Scientist: The target is a bacterial Hpt domain-containing protein, with this sequence: MTGNVTVLRPKDSIRQDSAPVVAIYRDLGTAQAEQVVTRALGELALTMSGLAAQVRAHDLNDLSRQLRRLQRMAGQLGMISLGAVAGDVRLCLEQGDVTAFSAVWARLIRVAERSLAPDRSLLDQML

The starting binder is a nanobody, numbered sequentially along its chain: EVQLVESGGGVVQPGGSLRLSCVASRITLSGRLMAWYRQTPGNQRDWLATILGDLAGVYADSVKGRFTVSRDNAKNTVYLQMNSLRPEDTALYYCRDFETGYWGQGTLVTVSS

Backbone model:
């Protein structure tokens, strides 16, 4: 925070690291990297939708494992904020903290919506 | 400590097949982008295939149609099935986890008559 006190709303914004995606493009080349990144973004969106459906249905079985999967997928694409919040929800589940779960779940939804905006222009900007 | 251990390499004749395995410890492979690379002496490591979850793999043109990447999450293992092997496939083969960037020690494949 000390380095970003006056800059932007980065404290309230989605944090992303371009290095993982840049490495994918460097190693695979543009055509194959675009396939991998597009598939990964699609899988992440489907995982998030599935998690949301589970919570709405009060089906919390396997939720911690699915959140760990989401956290790993986010990390592989450099989605720092999404990964962090997914980890926080997992911690709430593991600790049985129902009050914190509700609050952190709401944050996960908002962060996911911002991270997975309708287009992939954010990830393109990272390249 | 995270470790990736490749195995299944060996000596095979042209046209033959091998199945390589990459077993992970201390991390769960489910949901990870995993890839196979190979390296010949004096050259950089070449990417071969990438797999994400249960989706079909993505392949370099040089191996498409001959190599198949797959995973078994219950065994925490990623596989590379190599068919129709050619002498130019002779190399040290590595698996890699993109998140950590960790490399294993590799497994040697030699294709020779």

Where do they meet?

Colleague: On a helical surface of the target that mixes hydrophobic Leu28, Val36 and Ala40 with charged Asp27, Arg39, Glu43 and Arg72 and polar Gln32 and Gln76. All three binder CDR loops and some framework residues take part. The structures and binding changes here are all computed, and none is confirmed by measurement.

Scientist: Binder Leu52, in CDR2, rests against target Ala40. Does binding get worse or better with Leu52→Asn?

Colleague: Much worse, most likely. No reliable binding arrangement emerges. A polar amide probably suits this hydrophobic spot poorly.

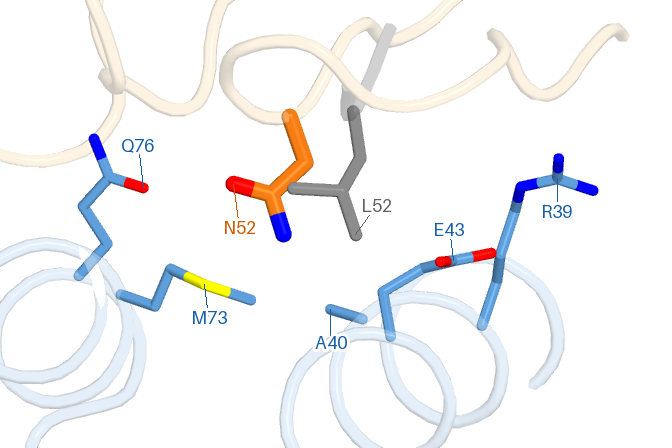
Leu52→Asn near target Arg39, Ala40 and Met73, with the old side chain gray, the new one orange and target residues blue. Dashes in these pictures mark polar contacts in a single prediction; some don't hold up in repeat predictions, and the text doesn't count them.

Scientist: Binder Arg96, in CDR3, forms a salt bridge with target Asp27, though it also lies near target Arg26. How does Arg96→Tyr affect recognition?

Colleague: Predicted recognition suffers badly, and the binder's placement becomes uncertain. Tyrosine has no positive charge to offer Asp27, which may be why.

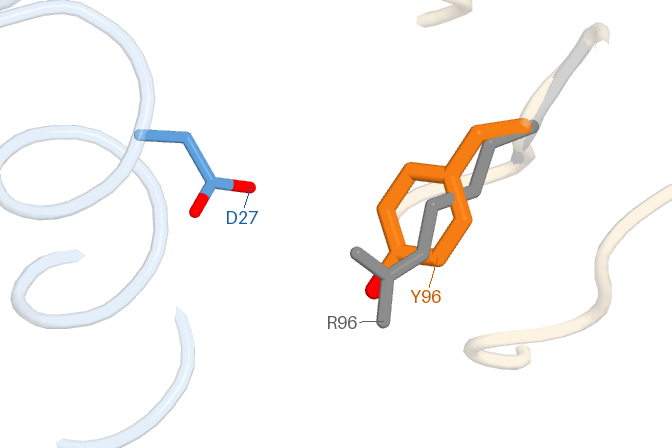
Arg96→Tyr laid onto the earlier design's pose, beside target Asp27.

Scientist: Binder Glu99, in CDR3, only grazes target Arg72 and Gln76. Which way does binding move with Glu99→Asp?

Colleague: Sharply downward in the prediction, with no dependable complex. Such faint original contacts don't explain so large a loss.

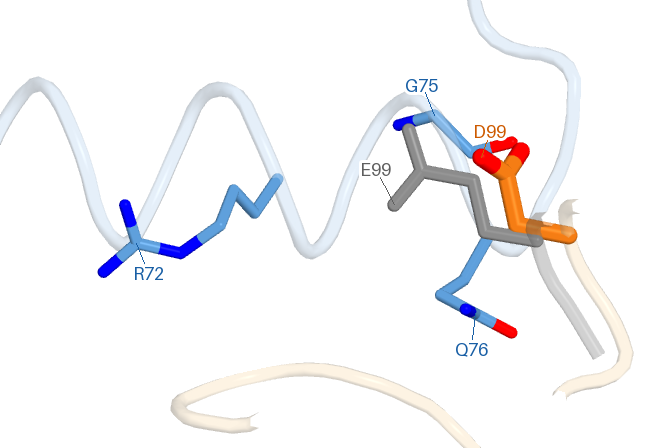
Glu99→Asp near target Arg72, Gly75 and Gln76.

Scientist: The backbone of binder Ala56, in CDR2, hydrogen-bonds to target Arg39. Is binding worse or better with Ala56→Ser?

Colleague: Better, most likely. Serine keeps that bond and adds a side-chain hydrogen bond to Arg39, the probable source of the gain. Binder Leu52 also reaches target Met73, while framework Tyr37 loses hold of target Asp27. This becomes the best design so far.

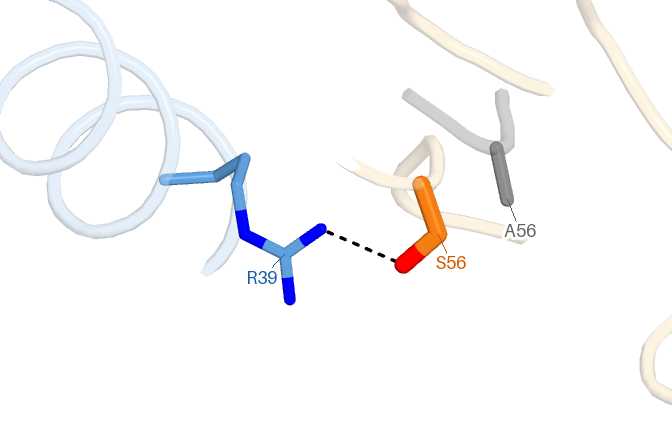
Ala56→Ser beside target Arg39.

Scientist: With Ser56 in place, binder Arg96 still pairs with target Asp27. What does Arg96→Gln do to recognition?

Colleague: It is predicted to suffer greatly. Glutamine makes no lasting target contact, and Ser56 loses its side-chain bond. Binder Tyr37 regains Asp27, but that apparently cannot replace the charge pair.

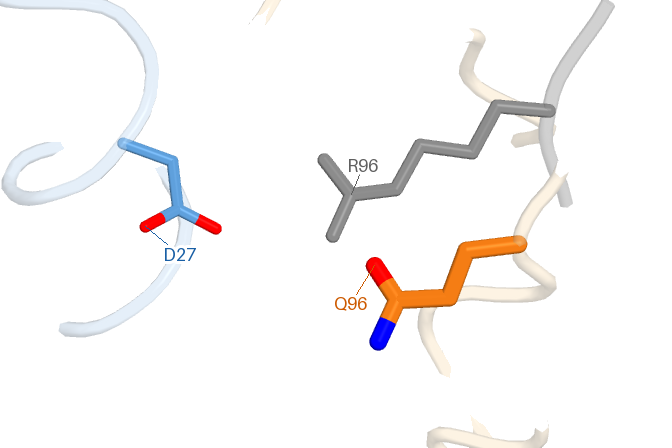
Arg96→Gln beside target Asp27.

Scientist: Binder Ser30, in CDR1, hydrogen-bonds to target Arg69 and, through its backbone, Arg72. Glu99 skims target Gln76. What is the direction for Ser30→Gly with Glu99→Asp?

Colleague: Steeply downward, with no trustworthy pose predicted. Glycine removes a hydroxyl, but Asp99 was already damaging alone, so the effect at position 30 is unclear.

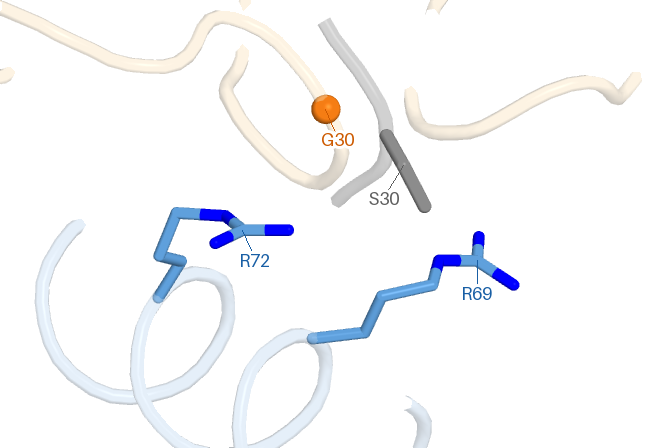
Ser30→Gly near target Arg69 and Arg72.

Scientist: Binder Arg32, in CDR1, lies near the similarly charged target Arg72, and the backbone of Asp54, in CDR2, bonds to target Glu43. Worse or better with Arg32→Tyr and Asp54→Tyr?

Colleague: Much worse, most likely, and no convincing complex forms. Any relief of charge repulsion seems outweighed, perhaps by the bulky rings, though neither substitution can be singled out.

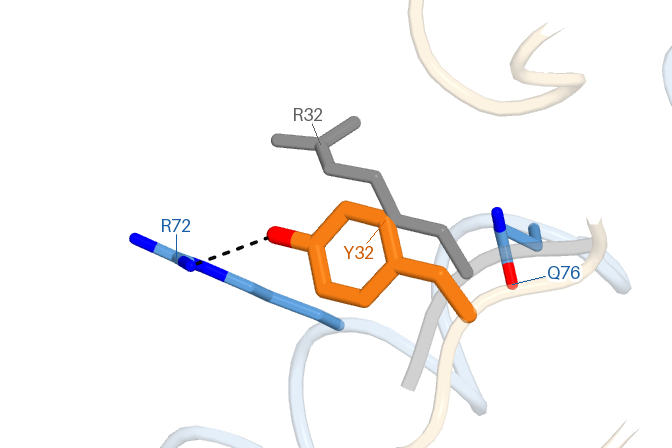
Arg32→Tyr near target Arg72 and Gln76.

Scientist: Binder Ser56 bonds to target Arg39, while Phe98, in CDR3, brushes target Asp27 and Leu28. How does recognition respond to Ser56→Ala with Phe98→Leu?

Colleague: It suffers heavily in the prediction, which leaves the pose unresolved. Giving up the serine hydroxyl probably contributes, and the smaller residue at 98 may add to the cost.

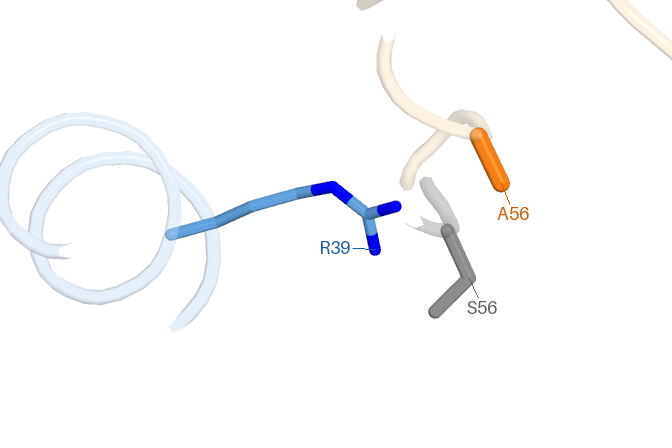
Ser56→Ala beside target Arg39.

Scientist: The next candidate combines Asp54→Pro, where the binder backbone bonds to target Glu43, with Phe98→Arg, at that light contact with target Asp27 and Leu28. Which direction?

Colleague: Downward, by the prediction. Arg98 gains a salt bridge to Asp27 and lies against target Ile24. Pro54 touches Glu43 but has no backbone NH to donate, and binder Thr28 leaves target Arg72. Those losses may outweigh the new charge pair.

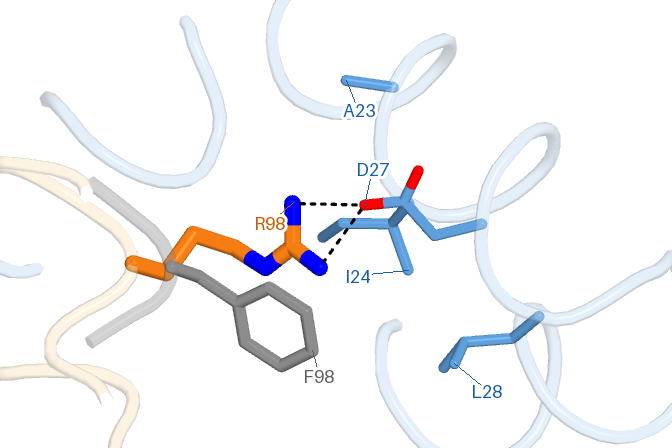
Phe98→Arg near target Ile24, Asp27 and Leu28.

Scientist: Binder Leu55, in CDR2, lies against target Arg39, Glu43 and Leu46, with a backbone bond to Glu43. Ser56 holds Arg39. Worse or better with Leu55→Ile and Ser56→Ala?

Colleague: Much worse, most likely. Ile55 keeps only its packing against Glu43, and Ala56 only its backbone bond to Arg39. The loop's grip appears to loosen at both positions.

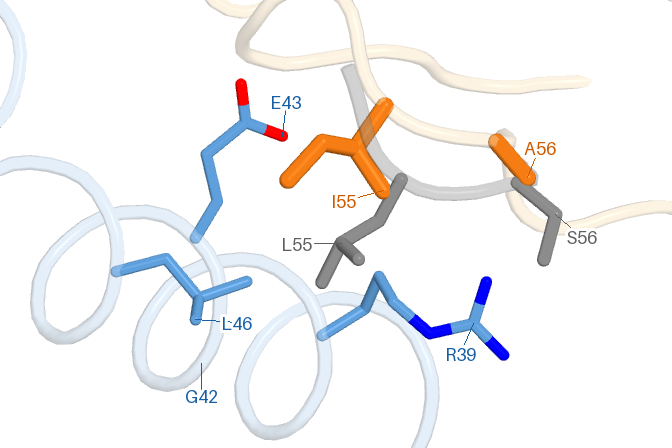
Leu55→Ile and Ser56→Ala near target Arg39, Glu43 and Leu46.

Scientist: Binder Leu52 now sits against target Ala40, Glu43 and Met73. What is the effect of Leu52→Trp on recognition?

Colleague: Predicted recognition suffers severely. Tryptophan keeps Ala40 and Met73 and reaches target Leu77, but loses Glu43. The contacts alone don't explain the drop; the ring may be too large to sit comfortably.

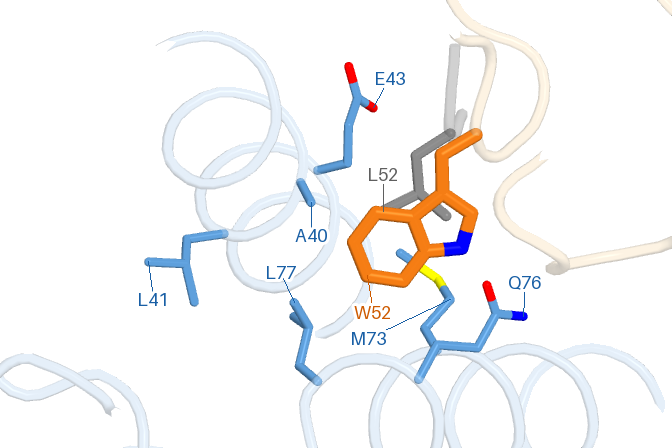
Leu52→Trp among target Ala40, Met73 and Leu77.

Scientist: Binder Gly31, in CDR1, lightly touches target Arg69, Arg72, Met73 and Gln76, and Leu55 contacts target Arg39, Glu43 and Leu46. Which way with Gly31→Ser and Leu55→Trp?

Colleague: Downward, as modelled. The binder shifts, with Trp55 against Arg69 and Ser31 only grazing Gln76. Backbone bonds from binder Ser30 to Arg72 and Leu33 to Gln76 disappear, so the added bulk may pull CDR1 out of position.

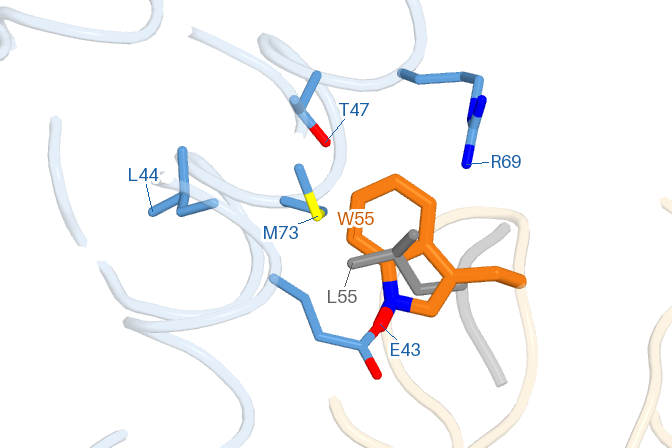
Leu55→Trp near target Glu43, Arg69 and Met73, with the old binder laid onto the new pose.

Scientist: Binder Thr50, in CDR2, rests on target Val36, and Glu99 hardly reaches target Gln76. Worse or better with Thr50→Ile and Glu99→Leu?

Colleague: Much better, most likely. Ile50 offers Val36 a fully hydrophobic partner, and Leu99 settles against target Arg72, Gly75 and Gln76. Binder Tyr37 also recovers its bond to target Asp27. Improved nonpolar packing is a plausible reason, though the credit can't be divided. Both substitutions join Ser56 in the best design so far.

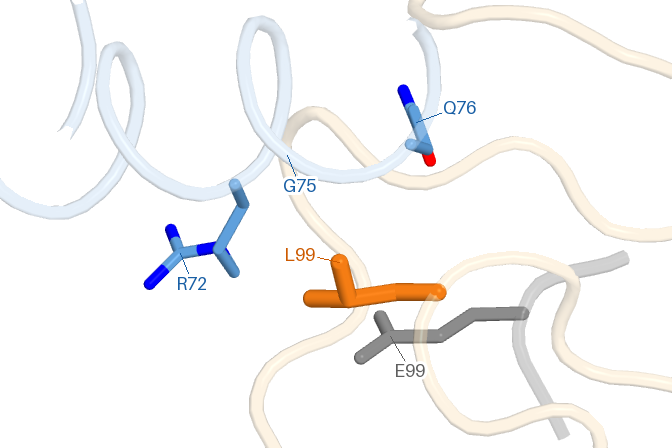
Glu99→Leu beside target Arg72, Gly75 and Gln76.

Scientist: In that design, binder Leu55 leans on target Arg39, which Gly57, also in CDR2, just brushes. How do Leu55→Gly and Gly57→Ala affect recognition?

Colleague: It is predicted to improve. Gly55 has no lasting contact and Ser56 loses its backbone bond to Arg39, but Ala57 makes one instead. The backbones of binder Gly53 and Asp54 bond to target Glu43. Moving the flexible glycine may let the loop fit better. Both carry forward into the best design so far.

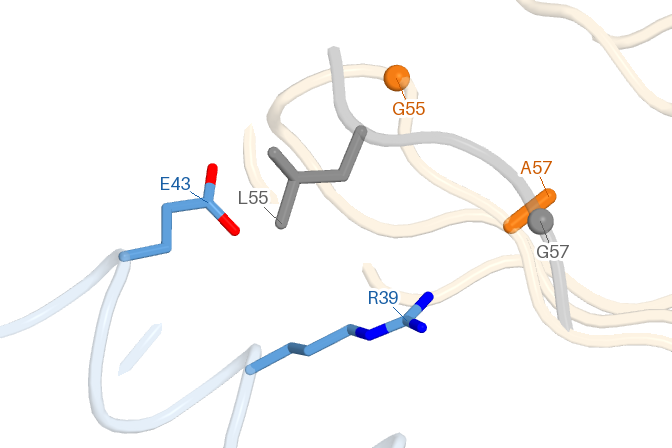
Leu55→Gly and Gly57→Ala near target Arg39 and Glu43.

Scientist: Binder Arg96 pairs with target Asp27, and Phe98 now rests on target Ile24. What is the direction for Arg96→Leu with Phe98→Asn?

Colleague: Strongly downward in the prediction. Neither new residue holds the target, and binder Leu99 loses target Arg72. This fits the earlier losses without Arg96, although removing the aromatic ring may also matter.

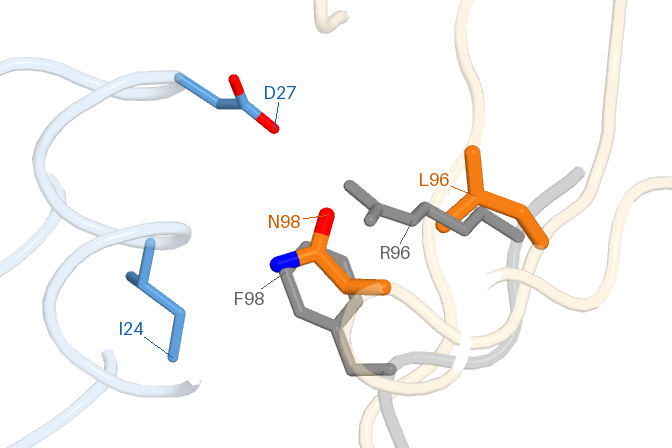
Arg96→Leu and Phe98→Asn near target Ile24 and Asp27.

Scientist: Binder Leu52 now lies against target Arg39 and Ala40. Worse or better with Leu52→Pro?

Colleague: Worse, most likely. Proline only skims Arg39 and Glu43 and gives up Ala40. Alongside asparagine and tryptophan, it suggests this spot needs leucine's size and shape as well as its hydrophobicity.

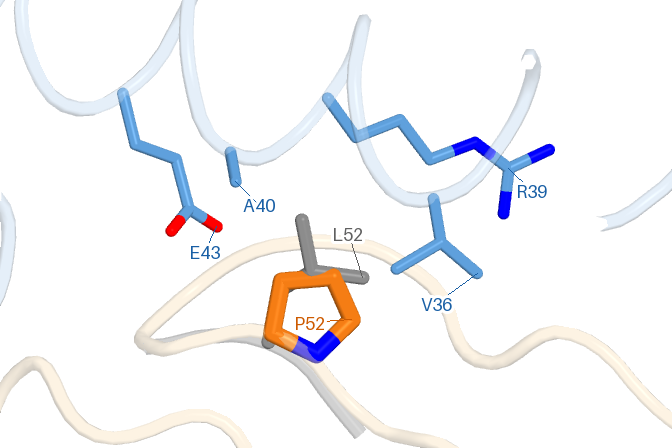
Leu52→Pro near target Arg39, Ala40 and Glu43.

Scientist: Binder Gly53, in CDR2, bonds to target Glu43 through its backbone. What does Gly53→Arg do to recognition?

Colleague: It is expected to suffer greatly, and no credible pose emerges. Arginine might seem a natural partner for glutamate, but the loop may need glycine's small size or backbone freedom.

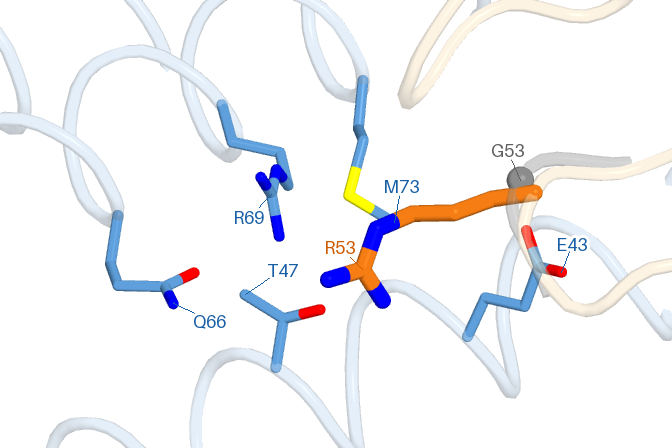
Gly53→Arg near target Glu43, Arg69 and Met73.

Scientist: Binder Gly31 now has a backbone bond to target Gln76, and Leu99 covers target Arg72, Gly75 and Gln76. Which way with Gly31→Pro and Leu99→Lys?

Colleague: Far downward, as predicted. Pro31 meets target Arg69, Arg72 and Met73 but loses the Gln76 bond, and Lys99 keeps only Gly75. The missing bond and a positive charge near Arg72 could each contribute.

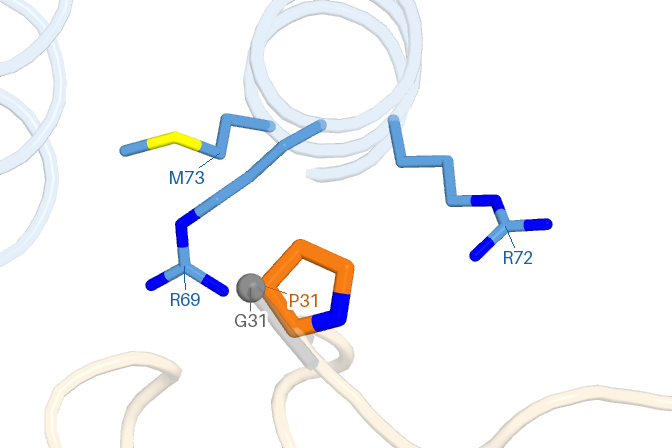
Gly31→Pro near target Arg69, Arg72 and Met73.

Scientist: Which design is best overall?

Colleague: The one carrying Thr50→Ile, Leu55→Gly, Ala56→Ser, Gly57→Ala and Glu99→Leu. It has a confidently modelled interface and is predicted to bind far better than the start. Its sequence is: EVQLVESGGGVVQPGGSLRLSCVASRITLSGRLMAWYRQTPGNQRDWLAIILGDGSAVYADSVKGRFTVSRDNAKNTVYLQMNSLRPEDTALYYCRDFLTGYWGQGTLVTVSS

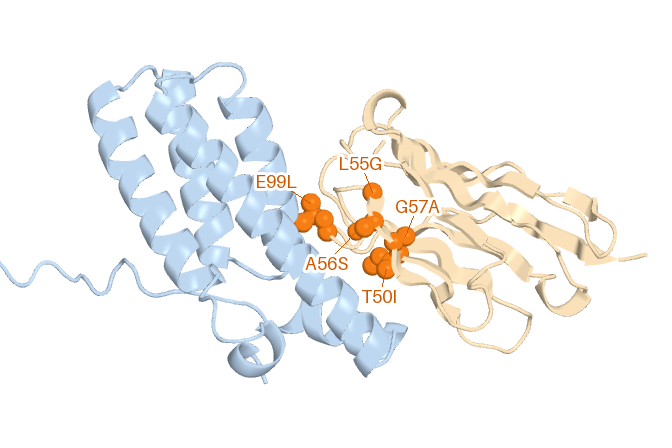
The final complex, with the target pale blue, the binder pale orange and side chains that differ from the start as orange spheres.

Scientist: So what does this target want from a binder?

Colleague: The predictions favor a positive charge at binder position 96, as arginine paired with target Asp27, with Tyr37 bonding alongside. They favor medium-sized hydrophobic side chains: Leu52 on target Ala40, Ile50 on Val36, and Leu99 against Arg72, Gly75 and Gln76, although the last two were introduced together.

They also favor small CDR2 residues that let the backbone reach target Glu43 and Arg39, notably Gly53 and the Gly55 and Ala57 pair. Ser56 helps when introduced, though its bonds to Arg39 don't persist in the final model. In CDR1, the backbones of Ser30, Gly31 and Leu33 hold target Arg72 and Gln76.

The predictions argue against a neutral residue at 96, asparagine, tryptophan or proline at 52, arginine at 53 and aspartate at 99. They also caution against proline where the backbone makes hydrogen bonds and added aromatic bulk at 54 or 55, though that evidence comes from paired substitutions.